# Side-chain changes in a minibinder against UPF0102 protein GH147_06045

The target was the bacterial UPF0102 protein GH147_06045.

Target sequence: MSNKRINLGRKGEDISVKFLKKQGYKIMERNYRCSLGEIDIVAKDKNILCFVEVKTRKTKEYGLPEEAIDGHKQKKLAKVALVYLKEKKIYKQDLRFDVVSVYSNHIELIKDAFIVNTDYAY

Starting binder: ESRERYDLDSDLEAVAAYLILRRVMRGEIDHGEFEYFLEALIDADDDEALERVVRELAAAVRRRRRRR

Modelled complex:
Amino acid sequence: MSNKRINLGRKGEDISVKFLKKQGYKIMERNYRCSLGEIDIVAKDKNILCFVEVKTRKTKEYGLPEEAIDGHKQKKLAKVALVYLKEKKIYKQDLRFDVVSVYSNHIELIKDAFIVNTDYAY
Amino acid sequence: ESRERYDLDSDLEAVAAYLILRRVMRGEIDHGEFEYFLEALIDADDDEALERVVRELAAAVRRRRRRR
């Protein structure tokens, strides 16, 4: 395994952390893991607890925005977030899922990036 | 058929997870209810179990609202 590839992934996360701090986020944890999966960055944007996914890409194709994470990843992140809340005993807290896309010289922050159909009426 | 159930289970799991998240955010379930529903979600191994989680969660929220 090339040290360059490992360092690139670490650089993407490091860049994301620096960017989020500049945006006023407070970094709470990095690389939180549990049996159900992992969260790249847990941070607070004022009073909102944000679960942040970092996506490192080689290029941006023609200015297309980074819209969403696929359903499998969204489900995993939601479940890991629940475990995080239980473990930290966090209750009655505004939550959000954000994405930071890192490519070349660009960083994009997509706030509230997850779309889940909640029309189930139980 | 089982491949389609996996896809449906994934979607229903996402919905259940987000519904629990929403109730915790709003304070619409207490700590014991949150732990119960999270464990039920983790232990669910088919659509019927997931549907039960969603139904029971909705019922718990309705009971809490009636107490006000």

All structures and binding outcomes here were computed rather than measured.

## Helices 2 and 3 around target L82

I20P lowered predicted affinity relative to the starting design, which remained the baseline. In binder helix 2, I20 had rested against target L82. The proline made no lasting contact and the binder shifted, gaining some contacts but losing others, including the salt bridge from its E13 to target K79. Proline lacks a backbone NH, so it may have distorted the helix as well as removing a hydrophobic contact.

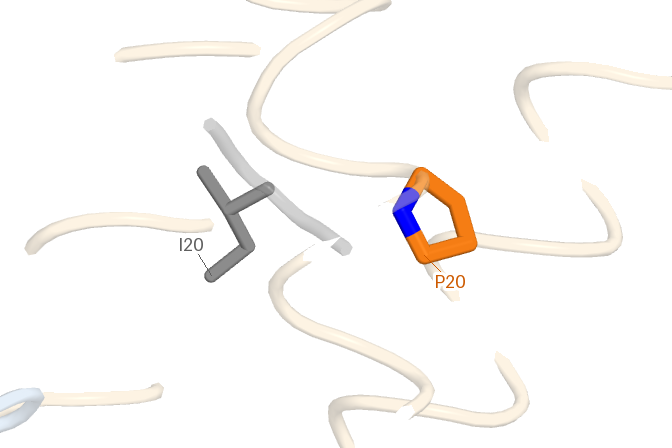
I20P, with the old binder laid onto the new pose, the old side chain gray and the new one orange; target residues, blue in other close-ups, are too distant to be drawn. Each close-up shows one of several predicted models, with close polar atoms joined by dashes; the description keeps to bonds found in a majority of the models.

The L38A and E39P mutant was predicted to bind far worse. In binder helix 3, L38 had covered target L82, V83 and K86, while E39 formed a salt bridge with that lysine. The mutant could not be placed reliably on the target. Lost packing, lost charge and a proline inside a helix were all plausible causes, and the two changes could not be separated.

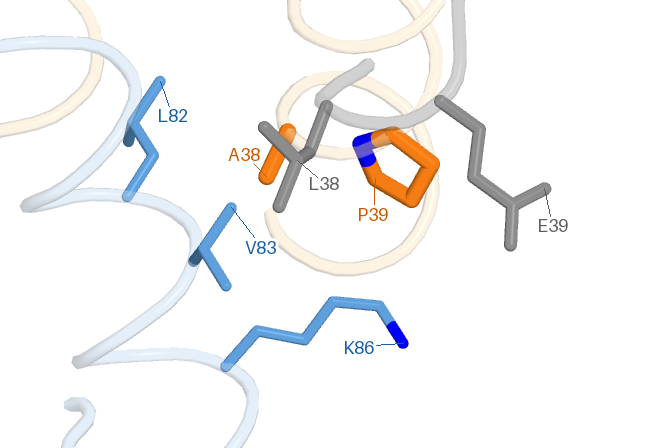
L38A and E39P beside target L82, V83 and K86.

Our model estimated that F34S with L38F greatly diminished binding. Binder F34 had sat against target L82, L85 and K86, one helical turn from binder L38, and no dependable binding mode emerged with both replaced. A ring at position 38 apparently could not stand in for the ring at 34, though either change might have done the damage.

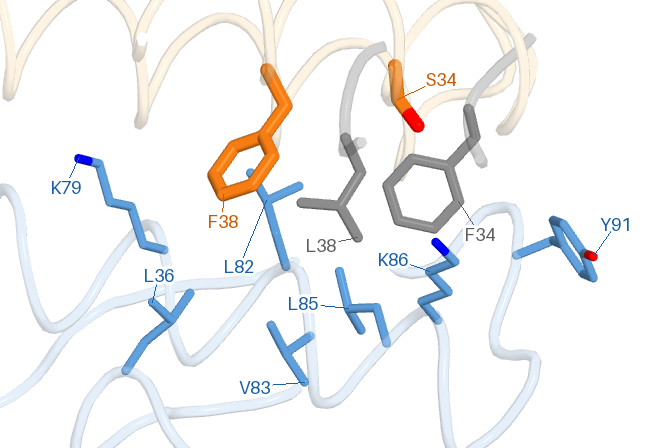
F34S and L38F with nearby target residues, including L82, V83, L85 and K86.

F34W left predicted affinity far below the baseline. The packing of binder F34 against target L82, L85 and K86 gave way to an uncertain pose, so there were no new contacts to interpret. Tryptophan is also aromatic and hydrophobic, which suggested that size or shape mattered here.

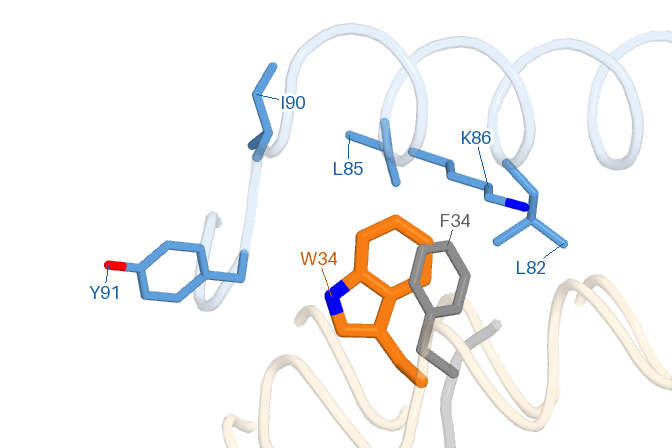
F34W among target L82, L85, K86, I90 and Y91.

## Helix 2 near target Q74 and K75

With Y18R, the modelled interface bound far better, and this mutant became the baseline. Binder Y18 had lain against target A78, F97, F114 and V116, whereas the arginine hydrogen-bonded to target Q74. Further along the helix, binder M25 reached target V116, and binder V24 settled against target K92 while switching its backbone hydrogen bond from that residue to Q93.

Trading aromatic packing for a polar contact often costs affinity. Here the flexible arginine may have suited the polar groups beside the hydrophobic patch and let the rest of the helix seat better.

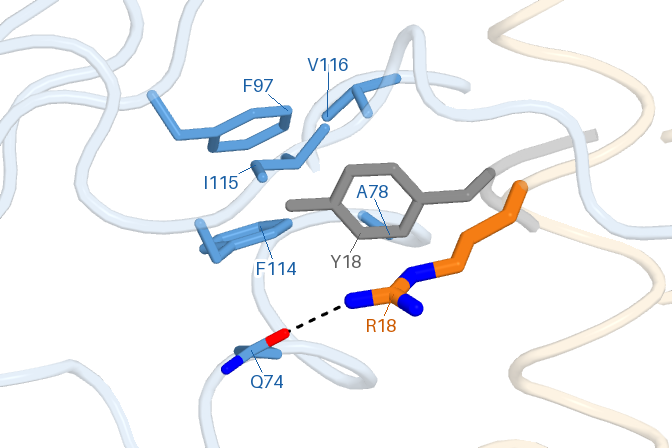
Y18R with target Q74, A78, F97, F114, I115 and V116.

The model estimated that A14M together with R55S boosted binding, and both joined Y18R in the baseline. Binder A14 had touched target K75, and the longer methionine reached Q74 as well. In binder helix 4, R55 had only grazed target Y122, and the serine made no stable contact. Binder L21 also lost touch with target A78. Methionine lying along the carbon stems of glutamine and lysine was a plausible source of the gain, but neither change was tested alone.

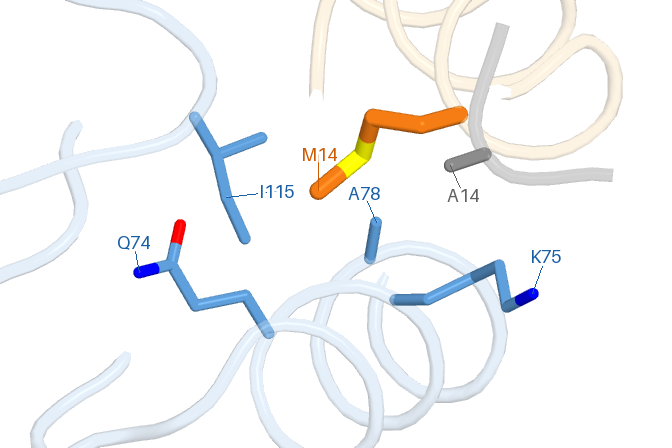
A14M near target Q74, K75, A78 and I115.

L19M gave a predicted affinity similar to the baseline and was not kept. Although this position belonged to binder helix 2, neither side chain engaged the target consistently, which probably explained why the swap mattered so little.

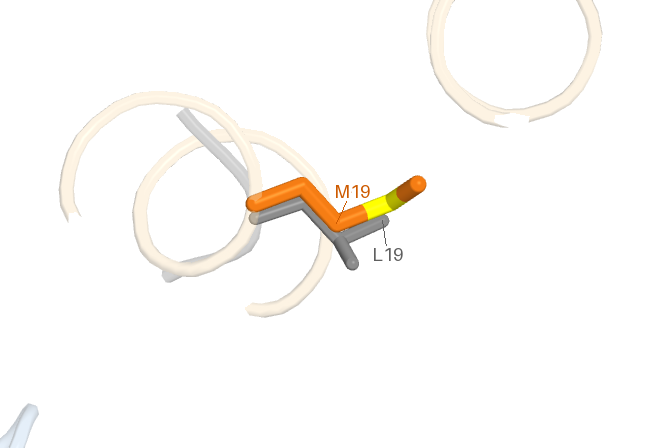
L19M, with no target residue near enough to be drawn.

## The surface around target Y91

On the updated baseline, F34W was predicted to bind far worse. This time the tryptophan could be placed: it kept the phenylalanine's contacts with target L85, K86 and Y91 but lost L82. Binder V24 also came away from target Y91. The larger ring seemed to fit poorly, a reading supported by its large penalty in both backgrounds.

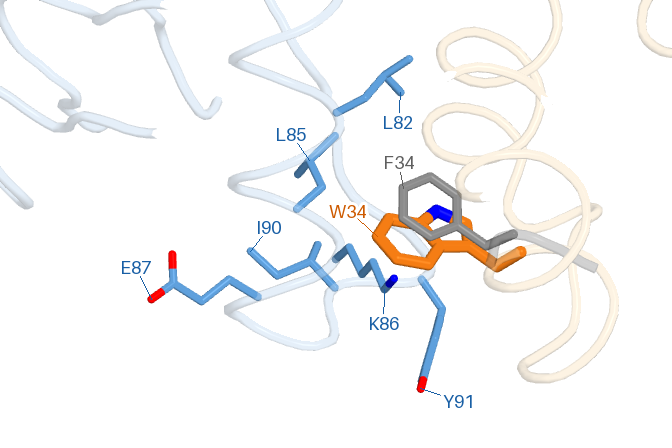
F34W alongside target L82, L85, K86, E87, I90 and Y91.

By the model's estimate, H31P left binding about unchanged, so the baseline stood. Binder H31 had both leaned on and hydrogen-bonded to target Y91, and proline retained only the packing. Its location near the start of helix 3, where proline is more easily accommodated, may have made it tolerable.

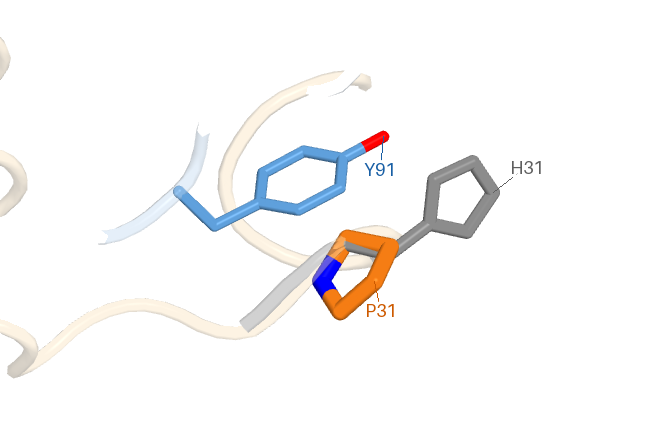
H31P next to target Y91.

For H31A, computed affinity was close to the baseline, and histidine stayed. Alanine touched target Y91 without the hydrogen bond, while binder L38 picked up target V83. Together with the proline result, this suggested that the histidine's hydrogen bond contributed little.

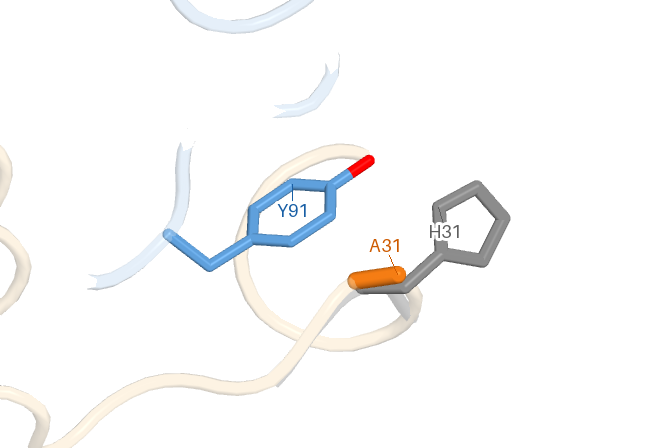
H31A next to target Y91.

The R23Q mutant was expected to bind much like the baseline and was not carried forward. In binder helix 2, R23 had only brushed target Y91, and glutamine had no persistent partner, so the position appeared peripheral. Binder L21 regained target A78 without any evident benefit.

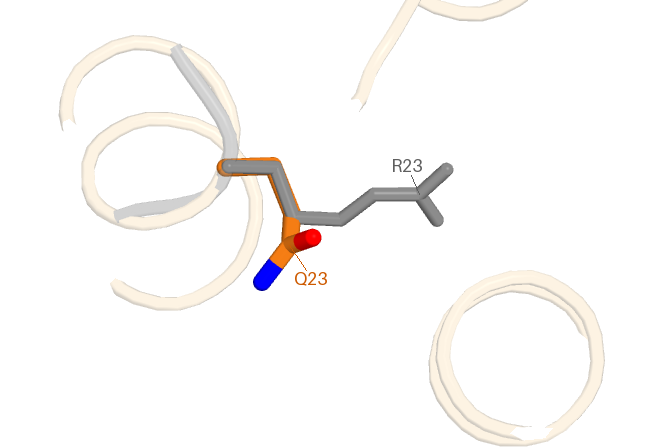
R23Q, with no target residue within drawing range.

## The patch at target L82 and the binder's N-terminal region

Our model estimated that E4Y with L38N diminished binding, and the pair was dropped. Binder position 4, in a loop, had no regular contact with the target before or after. Binder L38 had packed against target L82 and K86; asparagine kept L82 and hydrogen-bonded to its backbone, but lost K86. The cost of stripping water from an amide at a hydrophobic spot may have outweighed the new bond, although L38N was not tested alone.

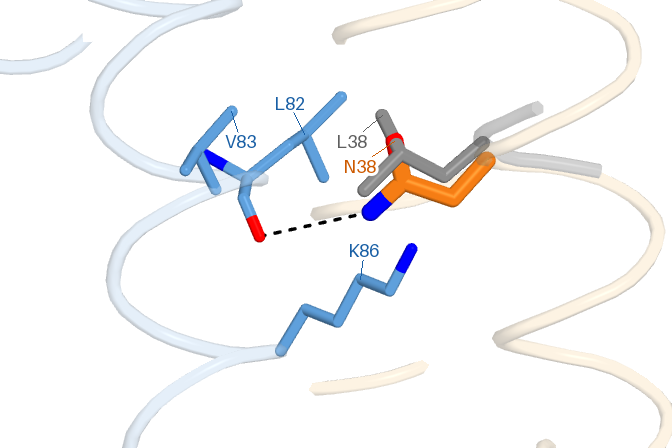
L38N facing target L82, V83 and K86.

L21N sharply lowered predicted affinity. From helix 2, binder L21 had nestled among target L82, L95, F97 and V116, and with asparagine there the model found no trustworthy pose. Those nonpolar side chains offer an amide no hydrogen-bond partners, so the leucine probably served as a hydrophobic anchor.

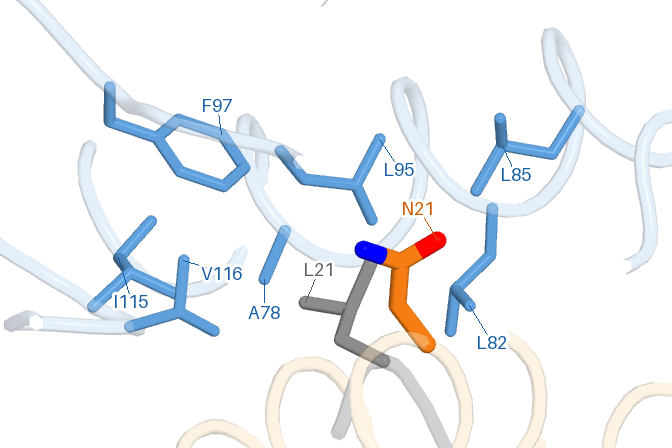
L21N laid onto the earlier design's pose, with target residues including L82, L95, F97 and V116.

With E4D, the modelled interface bound about equally well, and the baseline was retained. The change shortened a binder loop side chain while preserving its charge, and neither version made a sustained contact with the target.

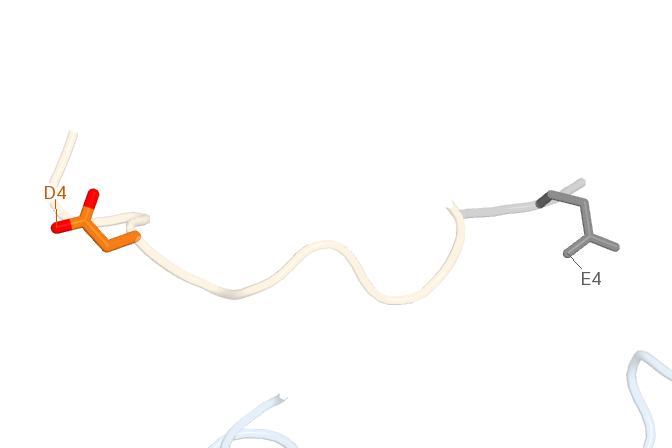
E4D, with the old binder laid onto the new pose and no target residue close enough to show.

## The edges at target L36 and K75

The model estimated that H31P plus I42F made little difference to binding, and neither was adopted. Proline again kept the packing against target Y91 without the hydrogen bond. In binder helix 3, I42 had touched target L36, and phenylalanine extended to target K79 and V83 too. Binder E35 also gained a salt bridge to target K86. The contacts did not explain why these additions brought no gain.

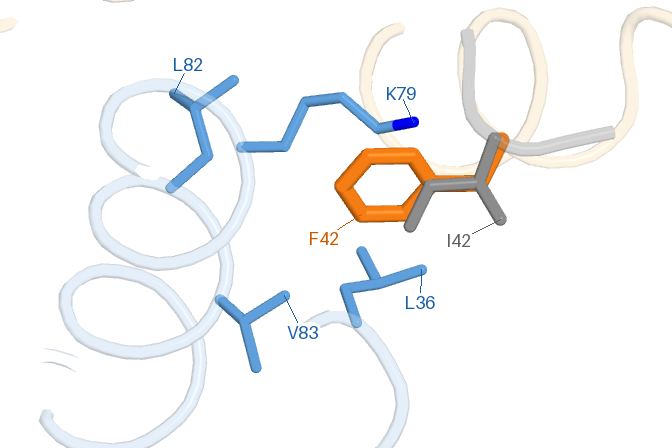
I42F with target L36, K79, L82 and V83.

D11W put predicted affinity far below the baseline. From a binder loop, D11 had lain against target K75 and formed a salt bridge with it, whereas tryptophan contacted target Y120 instead. Binder V24 also lost its packing against target K92 and L95, and its backbone hydrogen bond moved from target Q93 back to K92. The charge pair may therefore have helped position the whole of helix 2, though the added bulk could also have disturbed it.

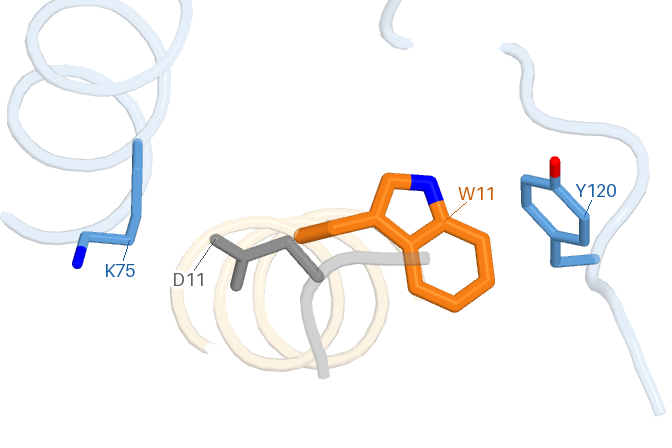
D11W with target K75 and Y120.

## Contacts around target L85, L95 and I115

The V24I mutant was predicted to bind about as well as the baseline, so valine stayed. Isoleucine preserved this binder position's contacts with target Y91, K92 and L95 and the backbone hydrogen bond to target Q93, losing only L85. A similar branched hydrophobic side chain apparently did the same job.

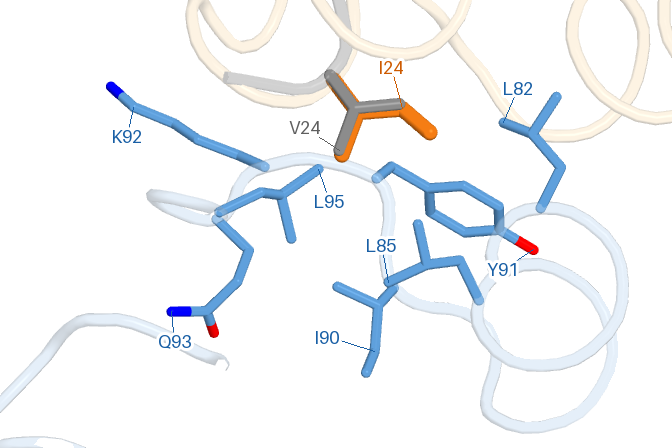
V24I among target residues including L85, Y91, K92, Q93 and L95.

According to the model, F34E greatly diminished binding. Where binder F34 had spanned target L82, L85, K86 and Y91, glutamate touched only Y91 and formed no salt bridge with the nearby lysine. Binder V24 lost its packing against target K92 and L95, and binder R18 lost a hydrogen bond to the backbone of target I115. A charged group was probably a poor match for this largely nonpolar site.

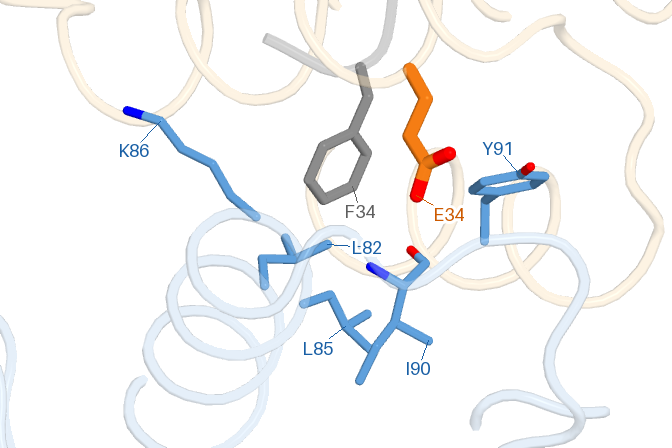
F34E beside target L82, L85, K86, I90 and Y91.

The reversion R18Y gave far lower predicted affinity, and arginine stayed. In this baseline, binder R18 rested on target I115 and hydrogen-bonded to its backbone. Tyrosine instead bonded to target Q74 and packed against target A78 and V116, while binder D11 lost target K75 and binder L21 lost target L95. Since tyrosine could also reach Q74, that bond alone was unlikely to explain arginine's earlier advantage. Its effect on how the helix sat seemed the better explanation.

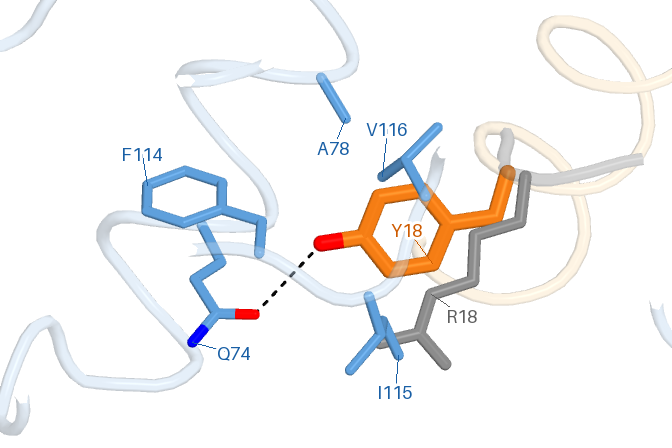
R18Y with target Q74, A78, F114, I115 and V116.

## The interface as a whole

The best design carried A14M, Y18R and R55S. It was predicted to bind far better than the start, and its interface was modelled with confidence.

Final binder: ESRERYDLDSDLEMVAARLILRRVMRGEIDHGEFEYFLEALIDADDDEALERVVSELAAAVRRRRRRR

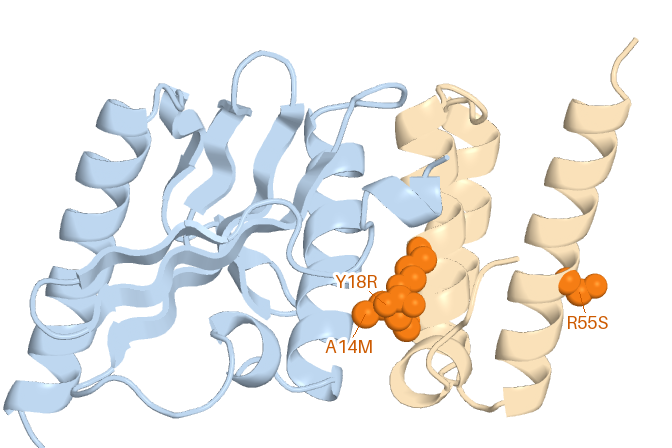
The final complex, with the target pale blue, the binder pale orange and the side chains that differ from the start as orange spheres.

The predictions favored a hydrophobic center built from binder L21, against target L82, L95, F97 and V116, and binder F34, against target L82, L85, K86 and Y91. Leucine also appeared preferable at binder position 38, though it was only changed in pairs. At binder position 24, either valine or isoleucine supported packing and the backbone hydrogen bond to target Q93.

Around that center, the predictions favored binder R18 reaching the backbone of target I115 and binder D11 pairing with target K75. Binder M14 against target Q74 and K75 was favored in combination with R55S. The single changes at binder positions 4, 19, 23 and 31 mattered little, as did a larger ring at 42 alongside H31P.

The predictions argued against polar replacements in the hydrophobic center, tryptophan at binder positions 11 or 34, tyrosine at 18, and proline in the middle of either contacting helix.